Engineer: The surface we are covering on diphthamide biosynthesis protein 3 has an acidic stretch near the N-terminus, a hydrophobic patch, and a C-terminal tail that mixes acidic and nonpolar residues. The binder is an antibody Fv.

Target: MAVSYYDEIELEDMEFDEGKQAFTYPCPCGDKFEITLEQLKNEEDIARCPSCTLLIRVIYDPLDFV

Starting design: VH: QVQLVQSGAEVKKPGSSVKVSCKASGGTSSLGRISWVRQAPGQGLEWMGWIIAVLGKTNYAQKFQGRVIITADESSNTAYMELNSLKSEDTAVYYCAKGPGIELSGGIYLLFRYLDIWGQGTMVTVSS VL: DIVLTQTPLSLPVSLGDQASISCRSSQSLQTSNGKSRLHWYLQKPGQSPKLLIYKASNRASGVPDRFSGSGSGTDFTLKISRVEAEDLGVYFCSQSKIGSPYTFGAGTKLELK

Modelled complex:
Amino acid sequence: MAVSYYDEIELEDMEFDEGKQAFTYPCPCGDKFEITLEQLKNEEDIARCPSCTLLIRVIYDPLDFV
Amino acid sequence: QVQLVQSGAEVKKPGSSVKVSCKASGGTSSLGRISWVRQAPGQGLEWMGWIIAVLGKTNYAQKFQGRVIITADESSNTAYMELNSLKSEDTAVYYCAKGPGIELSGGIYLLFRYLDIWGQGTMVTVSS
Amino acid sequence: DIVLTQTPLSLPVSLGDQASISCRSSQSLQTSNGKSRLHWYLQKPGQSPKLLIYKASNRASGVPDRFSGSGSGTDFTLKISRVEAEDLGVYFCSQSKIGSPYTFGAGTKLELK
């Protein structure tokens, strides 16, 4: 099933939020896309905005985490 | 501040092997990802491969696949590059290099791919 | 492998000149708006390479603001607004695209006329 992404963003360009334990990136709706450290370690690559339906694909190599 | 200190210059005969060491010191106990890059006299830079030390995972440039072995010893905080079946065209300065890592949480680091710390280089001369 | 083509290979200058060095990639290095995995290094004679610019436009720590990087995708430029003697040496571009081996351009030698 094809997923429509608003954008594709490198993890290095996202900001780490210690409180959420998640990387974030600005969403056009005014909120932020989020993907947690736990999701990234499970090789997930979709960051979701909690306030709208937009998605971004997060580009990273799992081997960058040690 | 982290430093990478390499072993000394070597003179080798064709057909032999060389093993260059790269020790990380100052500020961190982790090697992270160590890349090896060489430079023949008067020429440019050539990436040979990397190792992610804690995993023992390697990635080699196709040109060196089968001749290069990159290893790491976490206990001594040292990476090694061994190049086999040496030829005169392997005469070069060999560098180890690494990028930054940022600590996230729980001892987990994100490793960056650009190379901000370089060893001093090790001259390897291959001649008969 | 991703090929990086640097031009010129030799750039003779007088001190105080502006200098401009180009790096062209055989594949796009862009994965985020305005960001690309293209880096610049300077190697002075007898020394190891030193990082100048990472991800196209970010100056590394301690790099003077007369150095600037620009470009995205496949076309990148390093500029030096006023060349000083300490800037002489060989400049290399390099790429770190995920899923590809690291590669370097052939180098540009910045030298006095």

Analyst: Structures and outcomes here are both computed, so each verdict rests on a predicted interface rather than an experiment. Numbering is sequential along each chain. Binder residues carry VH or VL, and the rest belong to the target.

Engineer: The first round is VH G107S + VL R37G. The glycine, in CDR-H3, grazes target V66, while the arginine, in CDR-L1, forms salt bridges with E10 and E12. What happens?

Analyst: The prediction is level, so the starting design stays. The serine still only grazes V66, and VL G37 has no steady contact. Hydrogen bonds appear from VH R113 to the E12 backbone and from VL S32 to D7. Those may compensate, or the salt bridges may contribute little overall.

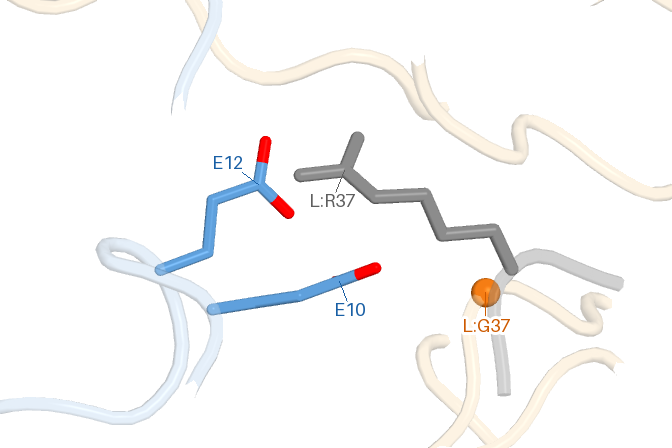
VL R37G beside target E10 and E12, with the old side chain in gray, the new one in orange and target residues in blue. The close-ups each come from a single predicted structure, whose polar contacts are dashed; the discussion ignores those that don't recur across predictions.

Engineer: What about VH I108M + VH L111Y, both in CDR-H3? The isoleucine rests against target K41. The leucine lies on V66 and shares a backbone hydrogen bond with D64.

Analyst: The pair makes no clear predicted difference and is dropped. Methionine reaches F65 as well as K41, and tyrosine keeps the leucine's contacts. A main-chain bond can survive a change of side chain, which probably explains the tolerance at VH 111.

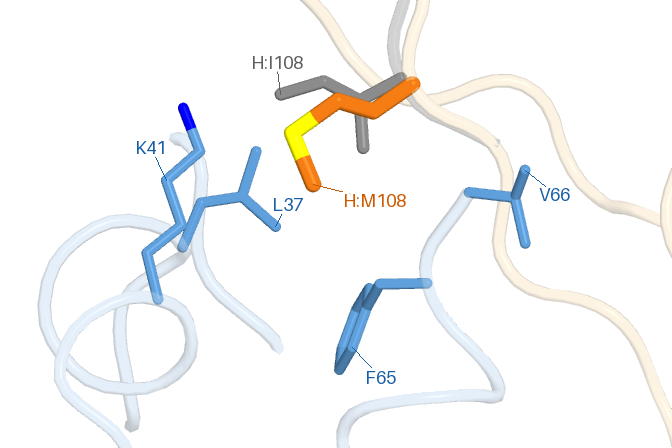
VH I108M with target L37, K41, F65 and V66.

Engineer: Next is VH L104I + VL T31N. The CDR-H3 leucine sits on the hydrophobic patch of F16, F23, L37 and F65, and the CDR-L1 threonine leans on E10.

Analyst: It ties in the prediction, and neither swap is kept. Isoleucine covers the same patch, as seems reasonable for a nonpolar residue of equal size. Asparagine finds no steady partner, and VL I98 leaves target Y60, at no evident net cost.

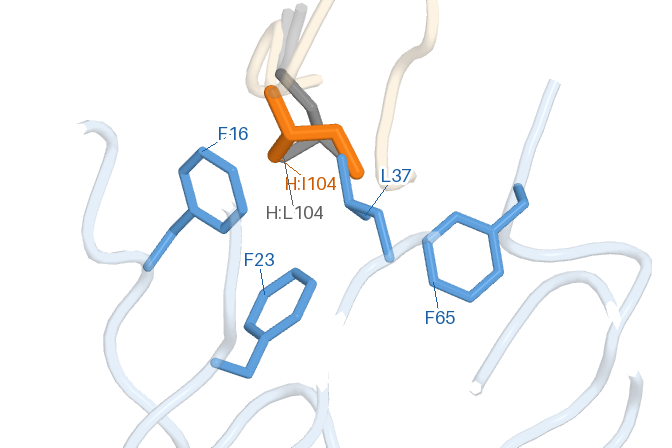
VH L104I among target F16, F23, L37 and F65.

Engineer: And VL N33D alone? That CDR-L1 asparagine just brushes target D7.

Analyst: The predicted standing is unchanged, so the asparagine stays. The variant's placement on the target is uncertain, and I cannot say how the added negative charge sits near this acidic stretch.

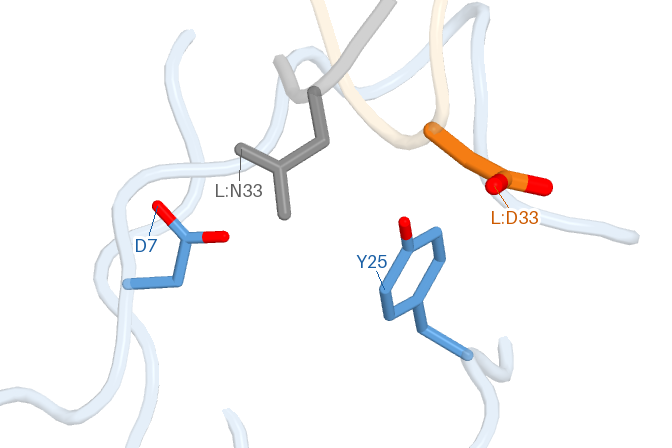
VL N33D with target D7 and Y25.

Engineer: Take VH F112H + VH R113P, in CDR-H3. The phenylalanine lies against target E12, and the arginine makes salt bridges with D61 and D64.

Analyst: That is a predicted loss, and it is discarded. No reliable arrangement of the complex emerges. Proline removes a charge that complements the tail and constrains the backbone, while histidine is more polar than phenylalanine. Either could be responsible.

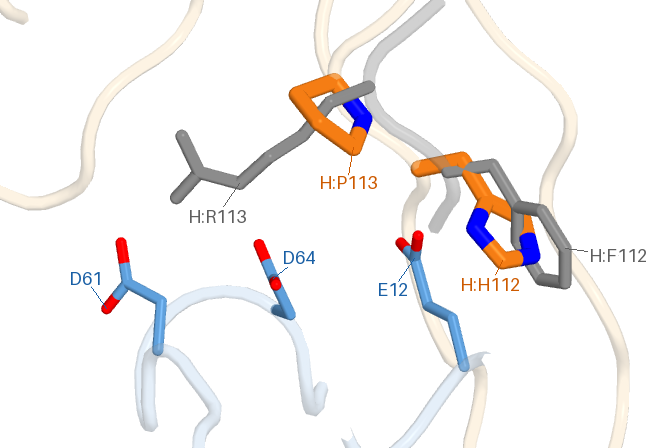
VH F112H + VH R113P with target E12, D61 and D64.

Engineer: How does VH G107E + VL N33V fare? The old residues make only glancing contact, with target V66 and D7 respectively.

Analyst: It comes out even in the prediction, leaving the starting design in place. Both new residues remain as marginal as the old, although VH L110 picks up target L11. These positions probably lie too near the rim for these swaps to matter much.

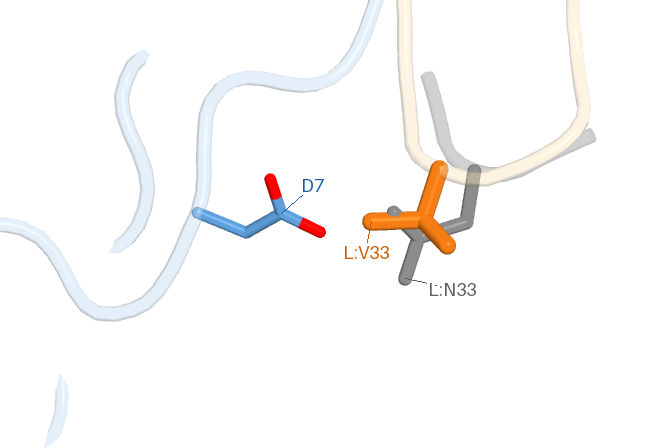
VL N33V next to target D7.

Engineer: Now VH I108V, shortening the isoleucine that rests on target K41.

Analyst: There is no appreciable predicted change, and it is not adopted. Valine only skims K41, F65 and V66. With methionine also tolerated, close packing here seems to count for little.

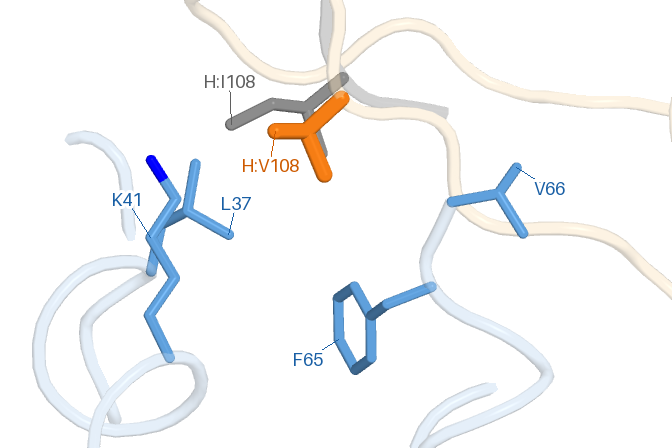
VH I108V with target L37, K41, F65 and V66.

Engineer: This round is VL R37Q. The arginine packs against target E10 and pairs its charge with E10 and E12.

Analyst: It comes out ahead in the prediction and becomes the best design so far. Glutamine hydrogen-bonds to both glutamates, and VL S32 gains a hydrogen bond to D7. Since the round with glycine here is level, positive charge looks unnecessary at this position. A shorter, neutral donor may fit better, especially with VL K55 already offering a charge nearby.

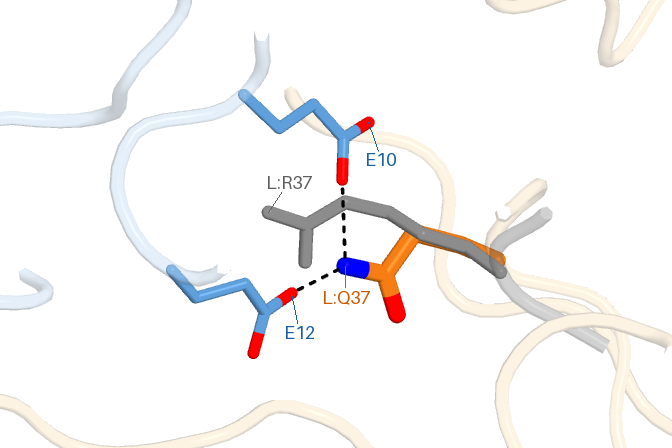
VL R37Q beside target E10 and E12.

Engineer: On that design, consider VH F112K + VL K55Y. The phenylalanine contacts target E12. The lysine, in CDR-L2, forms salt bridges with E10, E12 and D13.

Analyst: The prediction puts it behind, so both swaps are set aside. The modelled complex is too uncertain to read. Removing a positive charge from the acidic cluster is a plausible cause, but lysine may also be a poor substitute for nonpolar packing at VH 112.

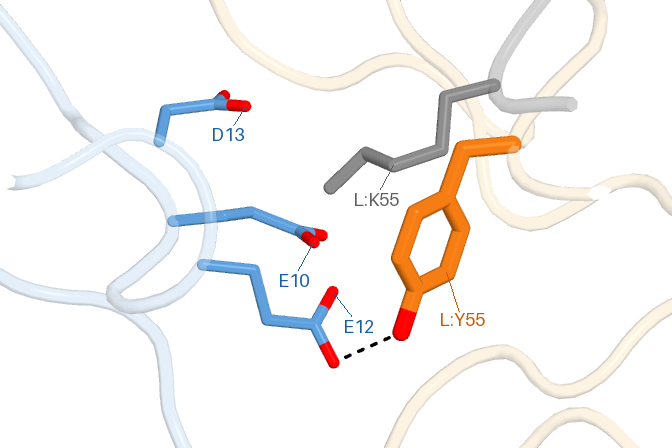
VL K55Y with target E10, E12 and D13.

Engineer: What of VH L104A + VH Y109W? The leucine covers target F16, F23, L37 and F65, and the tyrosine's backbone hydrogen-bonds to that of V66.

Analyst: A large predicted loss rules it out. There is no dependable structure to inspect. I suspect alanine is too small to cover the patch that leucine and isoleucine both reach, though the bulkier tryptophan could contribute too.

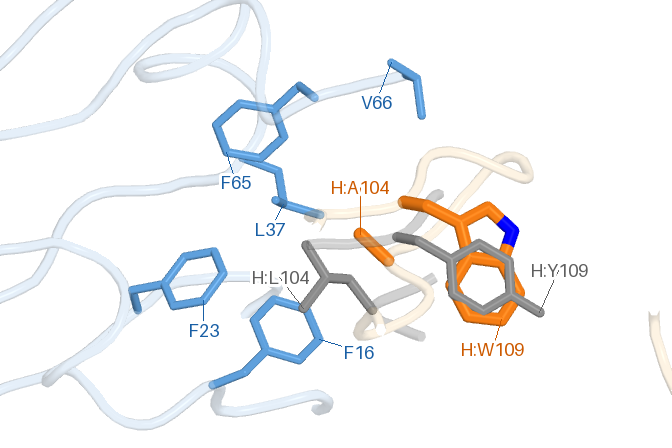
VH L104A + VH Y109W with target F16, F23, L37, F65 and V66.

Engineer: Then comes VH I102R + VH F112L, both in CDR-H3. The isoleucine has no consistent contact with the target, and the phenylalanine sits against E12.

Analyst: This is a large predicted gain, and both swaps join VL R37Q in the best design so far. Arginine hydrogen-bonds to the backbone of E12 and M14, while leucine keeps the packing on E12. Some contacts go: VH K57 with L63, VH L104 with L37, and VH L110 with F23. The long arginine plausibly adds an anchor in an acidic neighbourhood, but neither swap appears alone, so the credit belongs to the pair.

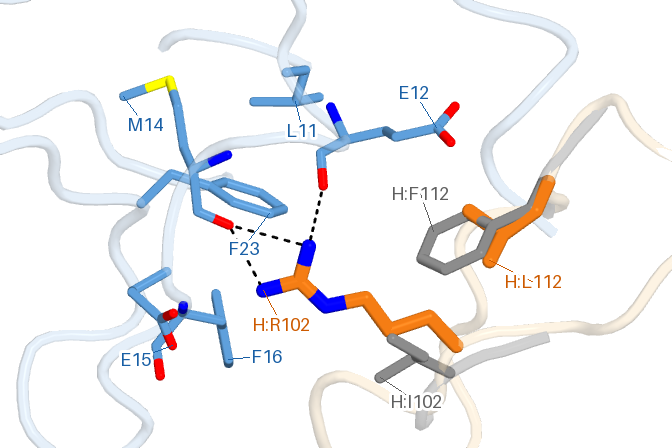
VH I102R + VH F112L with target L11, E12, M14, E15, F16 and F23.

Engineer: From there, how about VH W50F + VH L111Y? The CDR-H2 tryptophan hardly reaches target L63. The leucine packs against D64 and V66 and bonds to the D64 backbone.

Analyst: The prediction calls it a draw, and the pair is left out. Phenylalanine settles on L63, but tyrosine only brushes D64, and the backbone bonds from VH 109 and VH 111 to the tail disappear. Meanwhile VH K57 regains L63, VH L110 regains F23, and VH R113 gains a salt bridge with D61. The changes seem to offset one another.

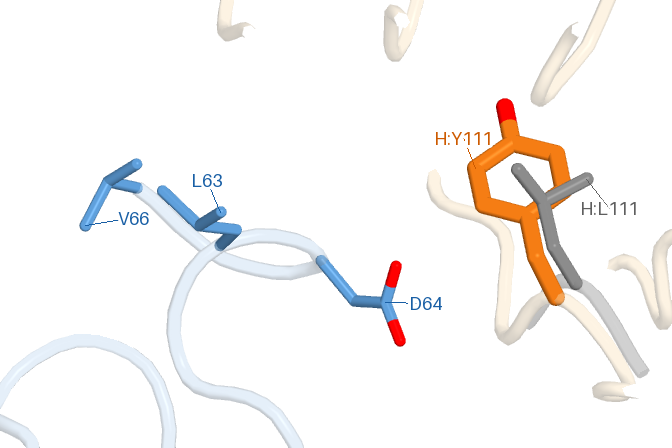
VH L111Y with target L63, D64 and V66.

Engineer: What does VH Y109P do? The tyrosine pairs with target V66, backbone to backbone.

Analyst: It comes out behind in the prediction, so tyrosine stays. The binder shifts, putting the proline against D13 and M14. In CDR-H2, VH I52 moves from L63 to D64, and VH V54 and VH L55 lose V66. Proline has no amide hydrogen and restricts the backbone, so it probably disrupts the loop's pairing with the tail.

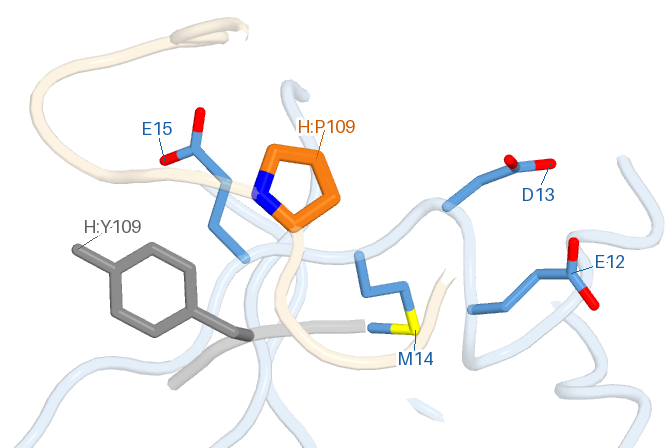
VH Y109P with target E12, D13, M14 and E15, the old binder overlaid on the new pose.

Engineer: Next, VL S32I + VL K55S. The serine hydrogen-bonds to target D7 and the E8 backbone, and the lysine bridges to E10, E12 and D13.

Analyst: This falls far behind in the prediction and is not carried forward. Its contacts cannot be assigned with confidence. Isoleucine lacks serine's hydroxyl, and serine lacks lysine's reach and charge. Both rounds that replace VL K55 give predicted losses, which suggests it matters, though each includes a second swap.

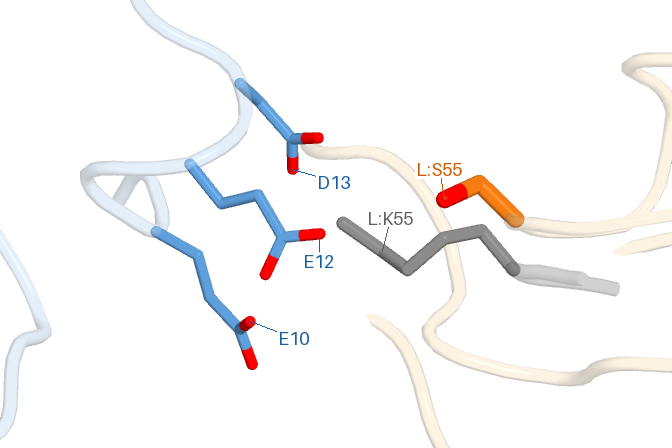
VL K55S with target E10, E12 and D13.

Engineer: And VH V54P + VH Y114H? The CDR-H2 valine touches target V66, while the CDR-H3 tyrosine has no stable target contact.

Analyst: The pair brings a predicted gain and is kept. Proline still packs against V66, and histidine has no stable contact either. VH L55 adds packing on L63, and VL I98 loses it on E10. Proline may steady CDR-H2 in a useful shape, or histidine may act indirectly. The contacts do not settle it.

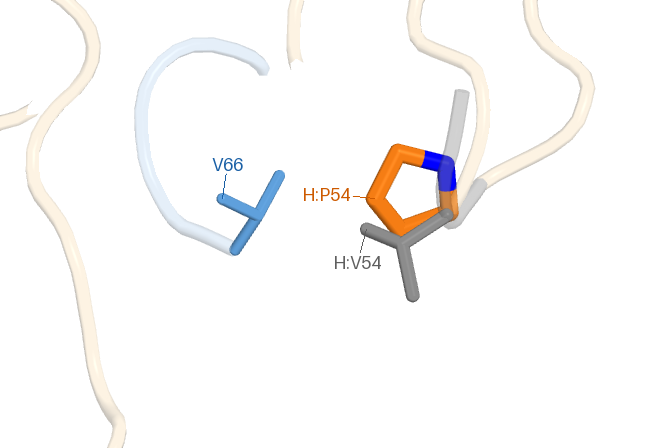
VH V54P beside target V66.

Engineer: Which design is best overall?

Analyst: The one carrying VH V54P + VH I102R + VH F112L + VH Y114H + VL R37Q. It comes out far ahead of the start in the prediction, with a confidently modelled interface.

Final design: VH: QVQLVQSGAEVKKPGSSVKVSCKASGGTSSLGRISWVRQAPGQGLEWMGWIIAPLGKTNYAQKFQGRVIITADESSNTAYMELNSLKSEDTAVYYCAKGPGRELSGGIYLLLRHLDIWGQGTMVTVSS VL: DIVLTQTPLSLPVSLGDQASISCRSSQSLQTSNGKSQLHWYLQKPGQSPKLLIYKASNRASGVPDRFSGSGSGTDFTLKISRVEAEDLGVYFCSQSKIGSPYTFGAGTKLELK

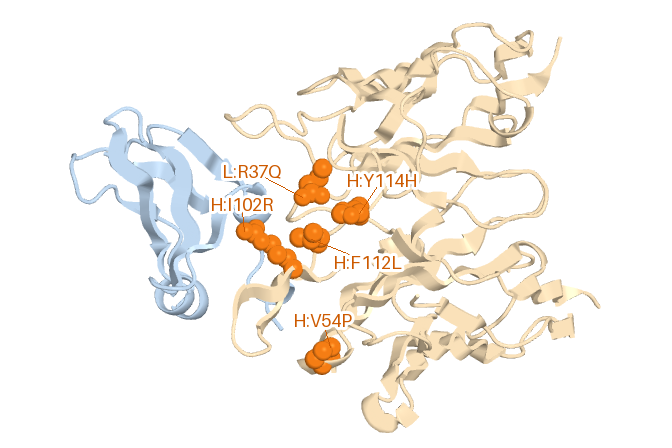
The whole final complex, with the target in pale blue, the binder in pale orange and side chains that differ from the start as orange spheres.

Engineer: So what does this target want from a binder?

Analyst: Along the acidic stretch, the predictions favor hydrogen-bond donors and selectively placed positive charge. VL K55 meets E10, E12 and D13, VH R102 reaches the backbone of E12 and M14, and VL S32 bonds to D7 and E8. At VL 37, neutral glutamine is preferred to arginine, the only gain traced to a single swap.

They also favor nonpolar side chains: leucine or isoleucine at VH 104 against F16, F23 and F65, leucine at VH 112 alongside VH R102, and VH I52, VH P54 and VH L55 over L63 and V66. In the best design, the backbone of VH 109 and VH 111 pairs with the tail, and VH R113 meets D64. VH 107, VH 108 and VL 33 appear tolerant of the swaps tried.

The predictions argue against proline at VH 109. Less certainly, because the evidence comes from paired swaps, they discourage shrinking VH 104 to alanine, tryptophan at VH 109, histidine or lysine at VH 112, proline at VH 113, and removing the charge of VL K55 or the hydroxyl of VL S32.